Student: The target is a DUF1508 domain-containing protein from Microbacteriaceae, possibly one domain of a longer chain.
Target sequence: MSHSQHFYLIENGHGRWIIRHQITDVMAGSVLRTAGGFRLKNENARTVGNFPTIEAALEGLYSTV
Starting binder: MKKYLYPPYKNAPEDGLSPLELSDYQGGGEPVLLERRPISSDIELNLFRLSPSLFMVAVFDKKKRRTSARYWMSEEIAIAQFEKRVKEVIAAQ

Computed backbone of the complex, before any changes:
Amino acid sequence: MSHSQHFYLIENGHGRWIIRHQITDVMAGSVLRTAGGFRLKNENARTVGNFPTIEAALEGLYSTV
Amino acid sequence: MKKYLYPPYKNAPEDGLSPLELSDYQGGGEPVLLERRPISSDIELNLFRLSPSLFMVAVFDKKKRRTSARYWMSEEIAIAQFEKRVKEVIAAQ
Repeated sequence: MSHSQHFYLIENGHGRWIIRHQITDVMAGSVLRTAGGFRLKNENARTVGNFPTIEAALEGLYSTV
Repeated sequence: MKKYLYPPYKNAPEDGLSPLELSDYQGGGEPVLLERRPISSDIELNLFRLSPSLFMVAVFDKKKRRTSARYWMSEEIAIAQFEKRVKEVIAAQ
């Protein structure tokens, strides 16, 4: 099982998503579409990185928790 | 050209386009409709595979002009969540 399966995304506006833990529904981060890809922020609103796809962003969030 | 399945906000477009662009997920292929569940004349739920590892459950509410979507990284989980969402929507009628 991929660790990224621990999260899911909810749309929160155009080009914006909220990430929550799959079981607890606790806020785990957010994603913003930018010209350079997808900017991932963690639960403290700190930028984790930029990723080429939504799947990559979710995998990136796991590596920081 | 950007192609969306439905609008990103509370109002749905008449054609039901998604706010996700085809380039937002791996492969960038056309979404595959796995399941369509009409609940009423105004409400329909759809399950899409966007890529081998990304799945979307969408609720389309024509009367309120709202579309909401949730995304999971497992087909099995997405199928279970789709059925759960169907029950939630029916109960809220």

Tutor: Every structure and every outcome here is computed, not measured: a structure prediction model scores the interface, and the effect of each substitution is inferred from that score.

Student: Trial 1 is L54V, made on the starting design. Does L54V leave the predicted binding affinity of the binder intact?

Tutor: No, the predicted affinity drops. L54 sits on a binder strand, where its side chain rests against I54 and E55 of the target. With valine there, the model no longer settles on a pose it trusts, so the new contacts can't be read. Valine is also greasy but smaller, so a likely reason is that it fills less of the space against the target's I54. The starting design stays the parent sequence.

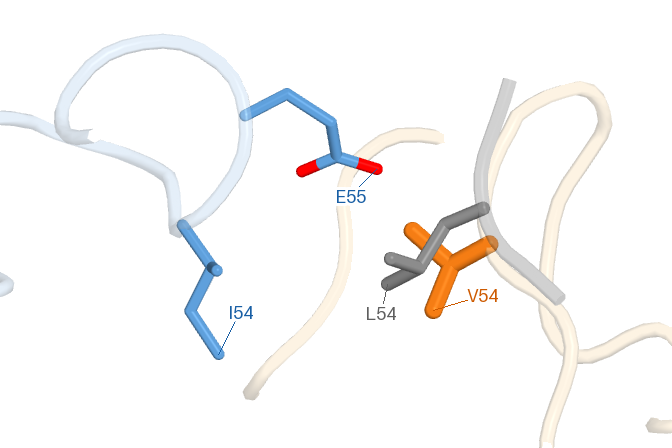
L54V in close-up: old leucine in gray, new valine in orange, target residues I54 and E55 in blue. Dashes in these pictures mark polar contacts in a single prediction; the text goes by what most predictions agree on, which may be fewer bonds.

Student: Trial 2 is I77Q, on the same parent. What's the predicted binding outcome of I77Q?

Tutor: A reduction. I77 lies on a binder helix and touches two target residues, Q5 and Q22. The variant's placement is too uncertain to say what Q77 touches. Glutamine is polar where isoleucine is greasy, so the loss probably reflects buried hydrophobic surface given up at the edge of the interface. Polar neighbors on the target don't automatically call for a polar side chain on the binder. I77 stays.

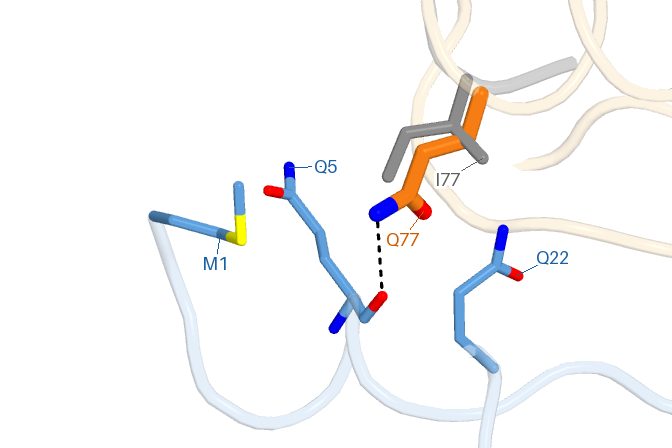
The I77Q substitution, with target residues M1, Q5 and Q22 drawn.

Student: Trial 3 returns to the binder's strand position 54 with L54E. Does the L54E variant retain less predicted affinity for the target than the parent sequence?

Tutor: Yes, it retains far less; this is a large predicted loss. The parent's L54 packs against the target's I54 and E55. Glutamate removes the greasy contact and brings a negative charge toward E55, which is negative too. Repulsion is a reasonable inference, though the model gives no dependable pose in which to see it. The parent sequence is unchanged.

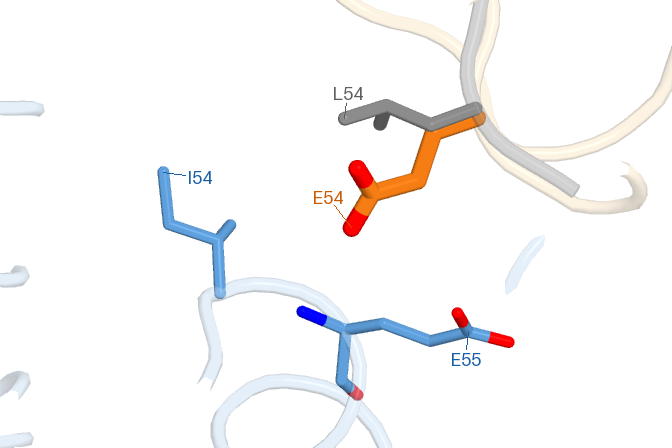
The L54E substitution beside target residues I54 and E55.

Student: Trial 4 is Y9K, in a binder loop. Following Y9K, how does the binder compare with the parent sequence in its predicted binding to the target?

Tutor: It binds comparably, according to the model. Y9 has no lasting contact with the target in the parent, and K9 finds none either. Swapping an aromatic ring for a positive charge therefore changes little at the interface, and the flat result is what one would expect from a residue outside it. Y9 is kept.

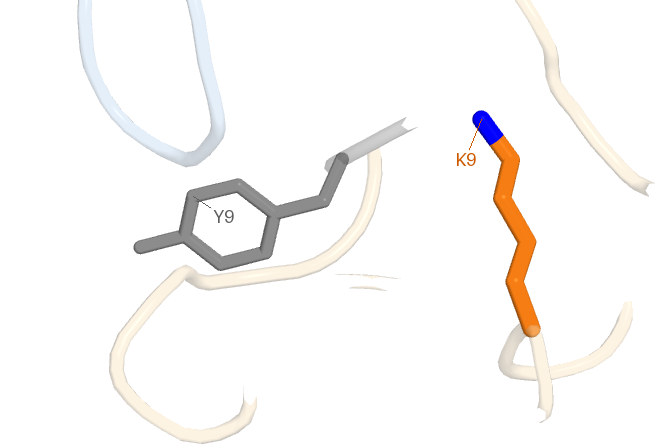
The Y9K substitution, with the old binder laid onto the new pose; no target residue is close enough to be drawn.

Student: Trial 5 is Y71H, on a binder strand. Would Y71H tighten or loosen the predicted grip on the target?

Tutor: Loosen it. Y71 is busy in the parent: its backbone pairs with the backbone of the target's L9, and its side chain packs against L9 and E11 and hydrogen-bonds to E11. Histidine is smaller and more polar, so it probably covers the greasy L9 less well. That remains a guess, because the predicted pose of the variant isn't reliable enough to show which contacts survive. Y71 stays in the parent.

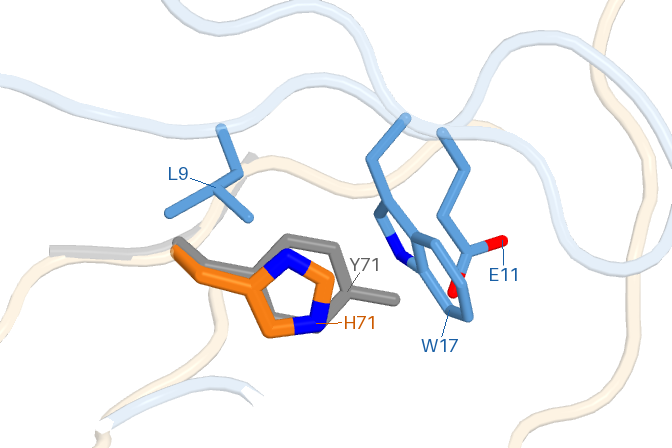
The Y71H substitution, with target residues L9, E11 and W17 drawn.

Student: Trial 6 is Y9Q, at the loop position already tried with lysine. Does Y9Q leave the predicted affinity intact?

Tutor: Yes, the predicted affinity is intact. As with lysine, neither the old residue nor the new one holds a steady contact with the target. Glutamine is polar but uncharged, so the model seems indifferent to both kinds of side chain here. The parent sequence carries on with Y9.

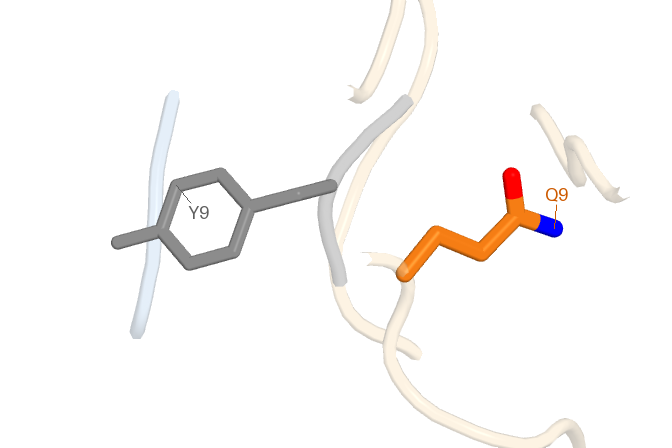
The Y9Q substitution, with the old binder laid onto the new pose; no target residue lies close enough to be drawn.

Student: Trial 7 is D24Y, in another binder loop. What's the predicted binding outcome of D24Y?

Tutor: A reduction. In the parent, D24 forms a salt bridge with the target's R33, packs against F38, and shares a backbone-to-backbone hydrogen bond with I54. Tyrosine carries no negative charge, so it can't replace the salt bridge, and that is the likeliest cost. Whether the other two contacts persist is unknown, since the model is unsure how this variant docks. D24 is retained.

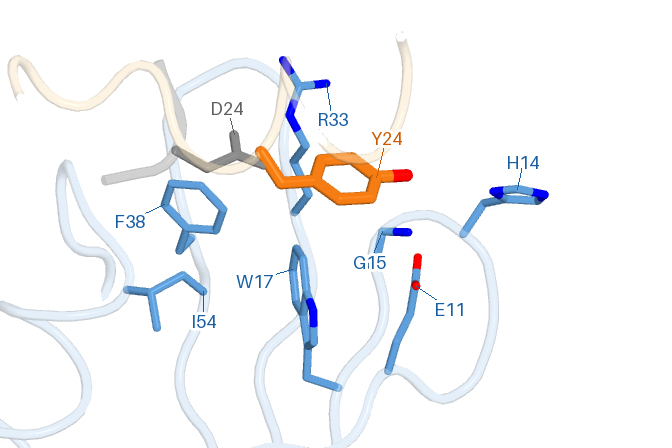
The D24Y substitution, with target residues E11, H14, G15, W17, R33, F38 and I54 drawn.

Student: Trial 8 is P8F, next to Y9 in its loop. Does the P8F variant retain less predicted affinity than the parent sequence?

Tutor: No, it retains about the same. P8 makes no lasting contact with the target, and F8 doesn't pick one up. A large aromatic side chain can only add to an interface if it reaches the partner, and here the predicted structure shows no sign that it does. P8 remains.

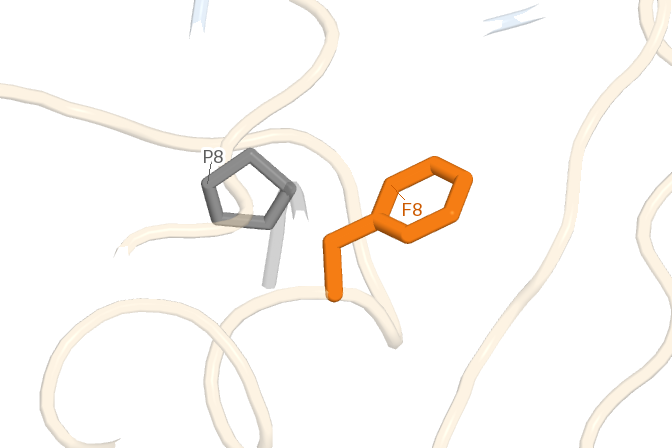
The P8F substitution, with the old binder laid onto the new pose and no target residue near enough to draw.

Student: Trial 9 is Y6R, a little earlier in the same stretch. Following Y6R, how does the binder compare with the parent in predicted binding?

Tutor: It binds comparably. Neither Y6 nor R6 has a steady partner on the target. One thing shifts elsewhere: the binder's Q26 no longer packs against the target's T53. The overall prediction hardly moves, so that contact alone doesn't appear to be worth much. Y6 is kept.

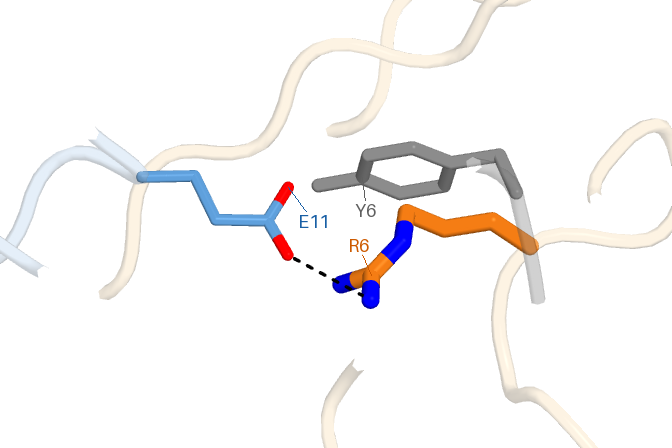
The Y6R substitution, with target residue E11 drawn.

Student: Trial 10 is S74G, in the loop just before the binder's helix. Would S74G tighten or loosen the predicted grip?

Tutor: Neither, likely. S74 packs against the target's Q5, and glycine, having no side chain to speak of, loses that contact. The prediction stays about level all the same, which suggests that this small contact contributes little. Being in the interface is not the same as carrying it. The parent keeps S74.

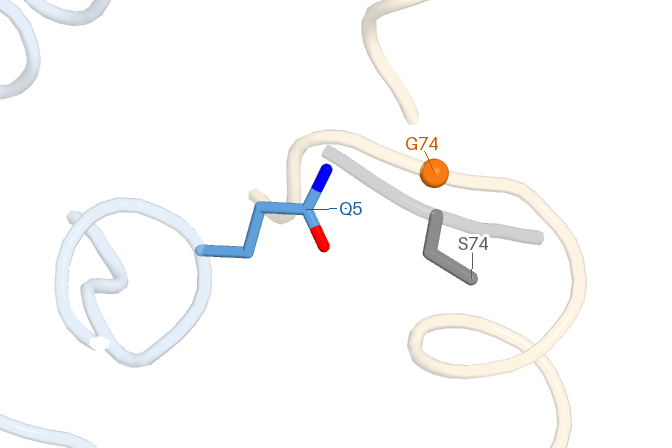
The S74G substitution, with target residue Q5 drawn.

Student: Trial 11 is Y9R, in the loop again. Does Y9R leave the predicted affinity intact?

Tutor: Yes, it is essentially intact. Arginine is longer than glutamine and charged like lysine, yet it also finds no steady contact on the target. Three quite different replacements for Y9 now give the same flat prediction, which fits a position that sits off the interface. Y9 stays.

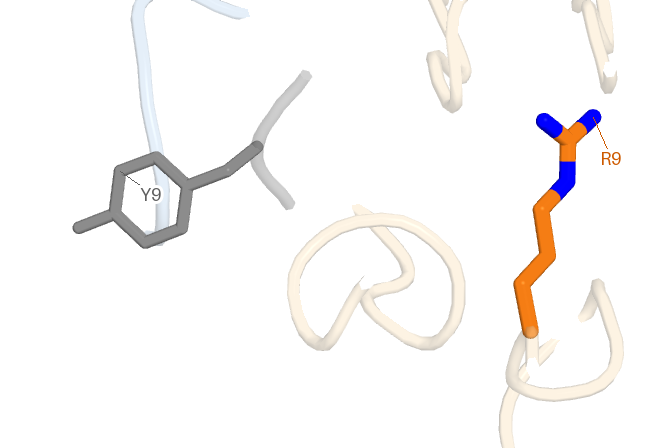
The Y9R substitution, with the old binder laid onto the new pose; no target residue is close enough to be drawn.

Student: Trial 12 is Y71L, at the strand position where histidine was tried. What's the predicted binding outcome of Y71L?

Tutor: An improvement. The backbone pairing with the target's L9 survives, and so does the packing on L9. The side chain gives up its hydrogen bond and its packing on E11, and rests on I54 instead. Leucine is greasy, so the likely gain is a better hydrophobic match with L9 and I54, enough to outweigh the lost polar contact. Y71L is carried forward, and the parent sequence now has L71.

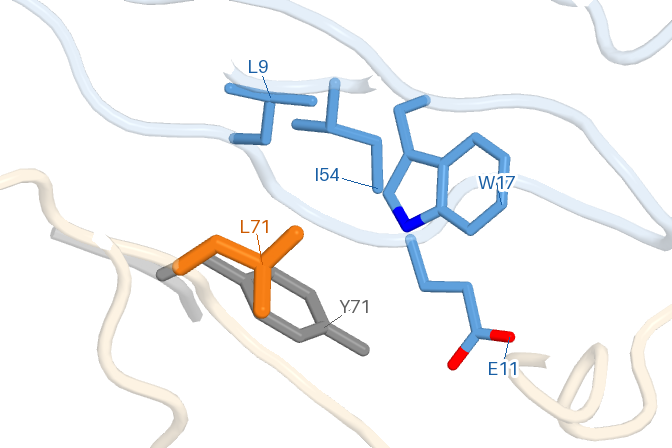
The Y71L substitution, with target residues L9, E11, W17 and I54 drawn.

Student: Trial 13 is A69R, two residues earlier on that strand and added to Y71L. Does the A69R variant retain less predicted affinity than the new parent?

Tutor: No, it is predicted to hold more. A69 offers the target only a backbone-to-backbone hydrogen bond with E11. R69 keeps that bond and adds a salt bridge to E11, along with packing on E11 and W17. The binder's L71 also comes to pack on W17. A positive charge facing the target's negative E11 is the plainest explanation, with the added contact on W17 probably helping. The parent sequence now carries both Y71L and A69R.

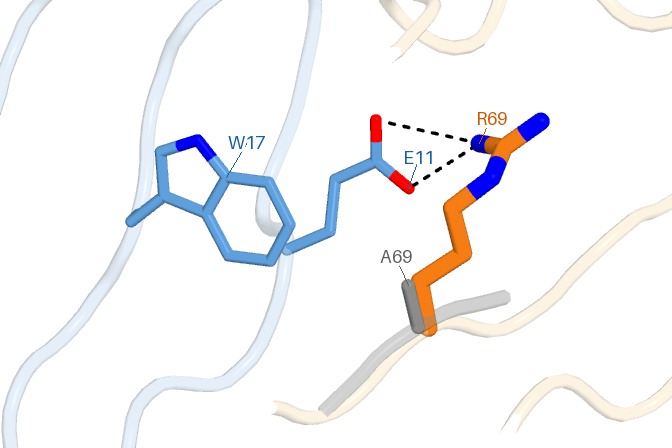
The A69R substitution, with target residues E11 and W17 drawn.

Student: Trial 14 is M73F, in the loop after the strand, on top of those two. Following M73F, how does the binder compare with the parent in predicted binding?

Tutor: It binds better, by the model's estimate. M73 already packs on the target's S4, Q5, E55 and L58. F73 keeps all four and adds L9. Elsewhere, the binder's Q26 gains packing on T53 and E55. The broad aromatic ring probably covers this partly greasy patch more fully than methionine does. M73F joins Y71L and A69R in the parent.

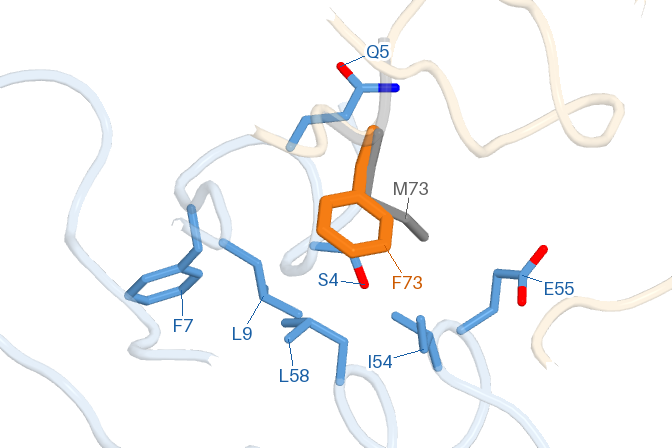
The M73F substitution, with target residues S4, Q5, F7, L9, I54, E55 and L58 drawn.

Student: Trial 15 is P7K, back in the loop near the start of the binder. Would P7K tighten or loosen the predicted grip?

Tutor: Neither, likely. Neither P7 nor K7 holds on to the target. The changes are elsewhere, and both involve the target's R33: the binder's E21 loses its salt bridge with it, while the backbone of P19 gains a hydrogen bond to it. These may offset each other, but the contacts don't settle the matter. P7 stays.

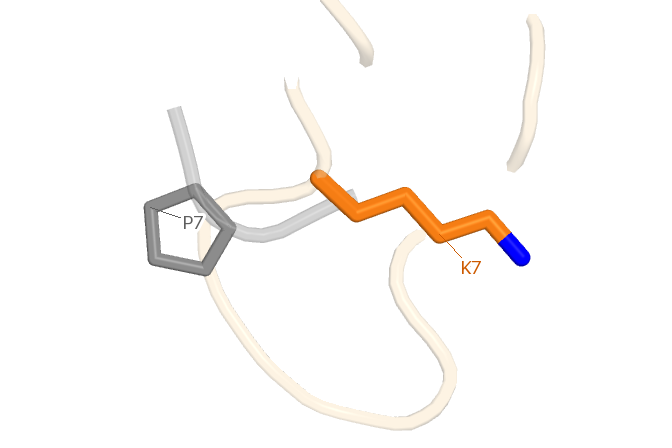
The P7K substitution; no target residue is close enough to be drawn.

Student: Trial 16 is L17G, in a binder loop. Does L17G leave the predicted affinity intact?

Tutor: Yes, roughly intact. L17 only grazes the target's E11, G13 and H14, and G17 is just as marginal, near H14, G15, L32 and R33. Around it, contacts are traded. The binder's Y9 now packs on H14 and hydrogen-bonds to E11 and to the backbone of G15. Meanwhile S51 loses its hydrogen bond to E55, L54 its packing on E55, and L71 its packing on I54. Gains and losses plausibly cancel. L17 is kept.

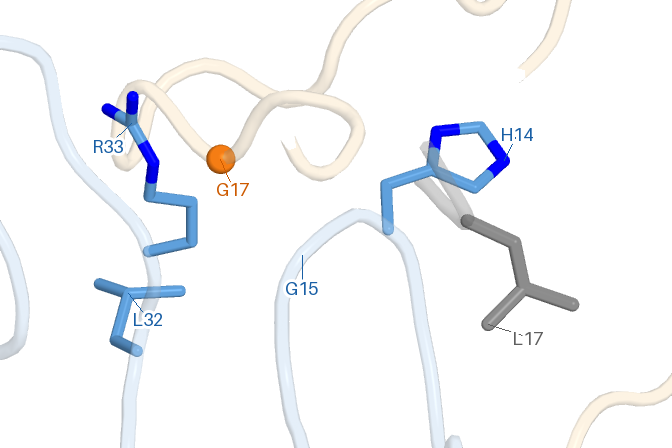
The L17G substitution, with the old binder laid onto the new pose and target residues H14, G15, L32 and R33 drawn.

Student: Trial 17 is L54R, at the strand position tested with valine and glutamate. What's the predicted binding outcome of L54R?

Tutor: A reduction. In the current parent, L54 packs on the target's E55. R54 forms a salt bridge with E55 instead, so the charges do match. But the binder's E21 loses its packing and salt bridge with R33, and D24 loses its backbone hydrogen bond with I54. The new salt bridge apparently doesn't pay for those losses and the missing leucine. L54 stays.

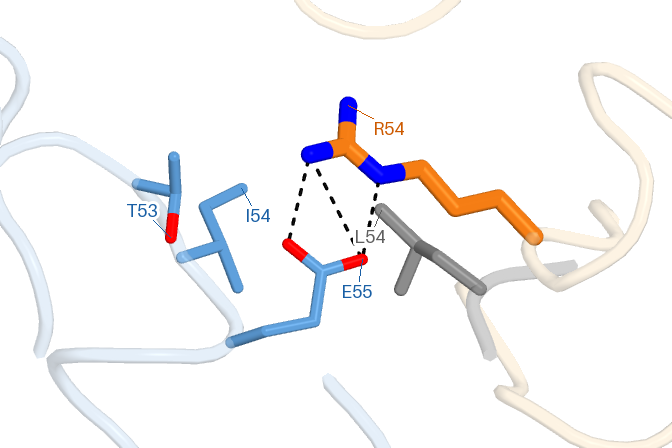
The L54R substitution, with target residues T53, I54 and E55 drawn.

Student: Which design is best overall, then?

Tutor: The one carrying Y71L, A69R and M73F, predicted to be far better than the starting design. Whether it really binds is unknown.
Final binder: MKKYLYPPYKNAPEDGLSPLELSDYQGGGEPVLLERRPISSDIELNLFRLSPSLFMVAVFDKKKRRTSRRLWFSEEIAIAQFEKRVKEVIAAQ

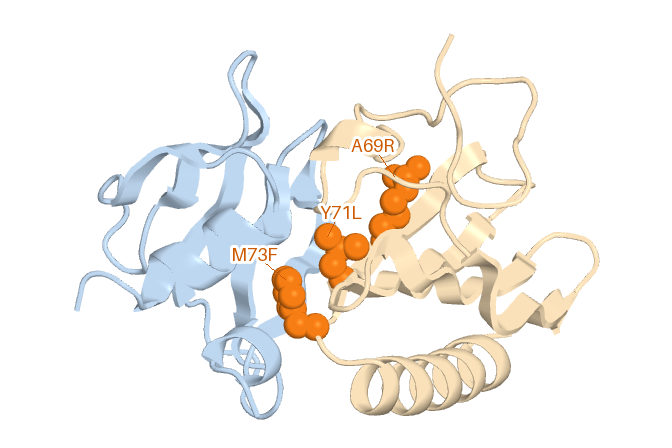
The whole final complex, target in pale blue and binder in pale orange, with the side chains that differ from the start as orange spheres.

Student: What does this target want from a binder?

Tutor: The predictions favor a greasy center with matched charges around it. At binder position 71, they favor leucine against the target's L9, W17 and I54; tyrosine does less well, and histidine falls below tyrosine. At 73, a large aromatic suits the patch around S4, L9 and L58 better than methionine. At 54, leucine beats valine, arginine and, by the widest margin, glutamate, so avoid shrinking or charging that side chain. At 77, isoleucine is favored over glutamine.

For charge, the predictions favor arginine at 69, facing the target's E11, and aspartate at 24, facing R33; tyrosine at 24 is predicted to cost affinity. E21 also pairs with R33, but it is never substituted directly, so its own worth is untested.

Positions 6, 7, 8 and 9 tolerate the changes tried, as do 17 and 74, so they are poor places to look for large gains. The broader lesson is to keep greasy side chains where the target is greasy, and to add a charge where an opposite one waits and no good hydrophobic contact has to be given up.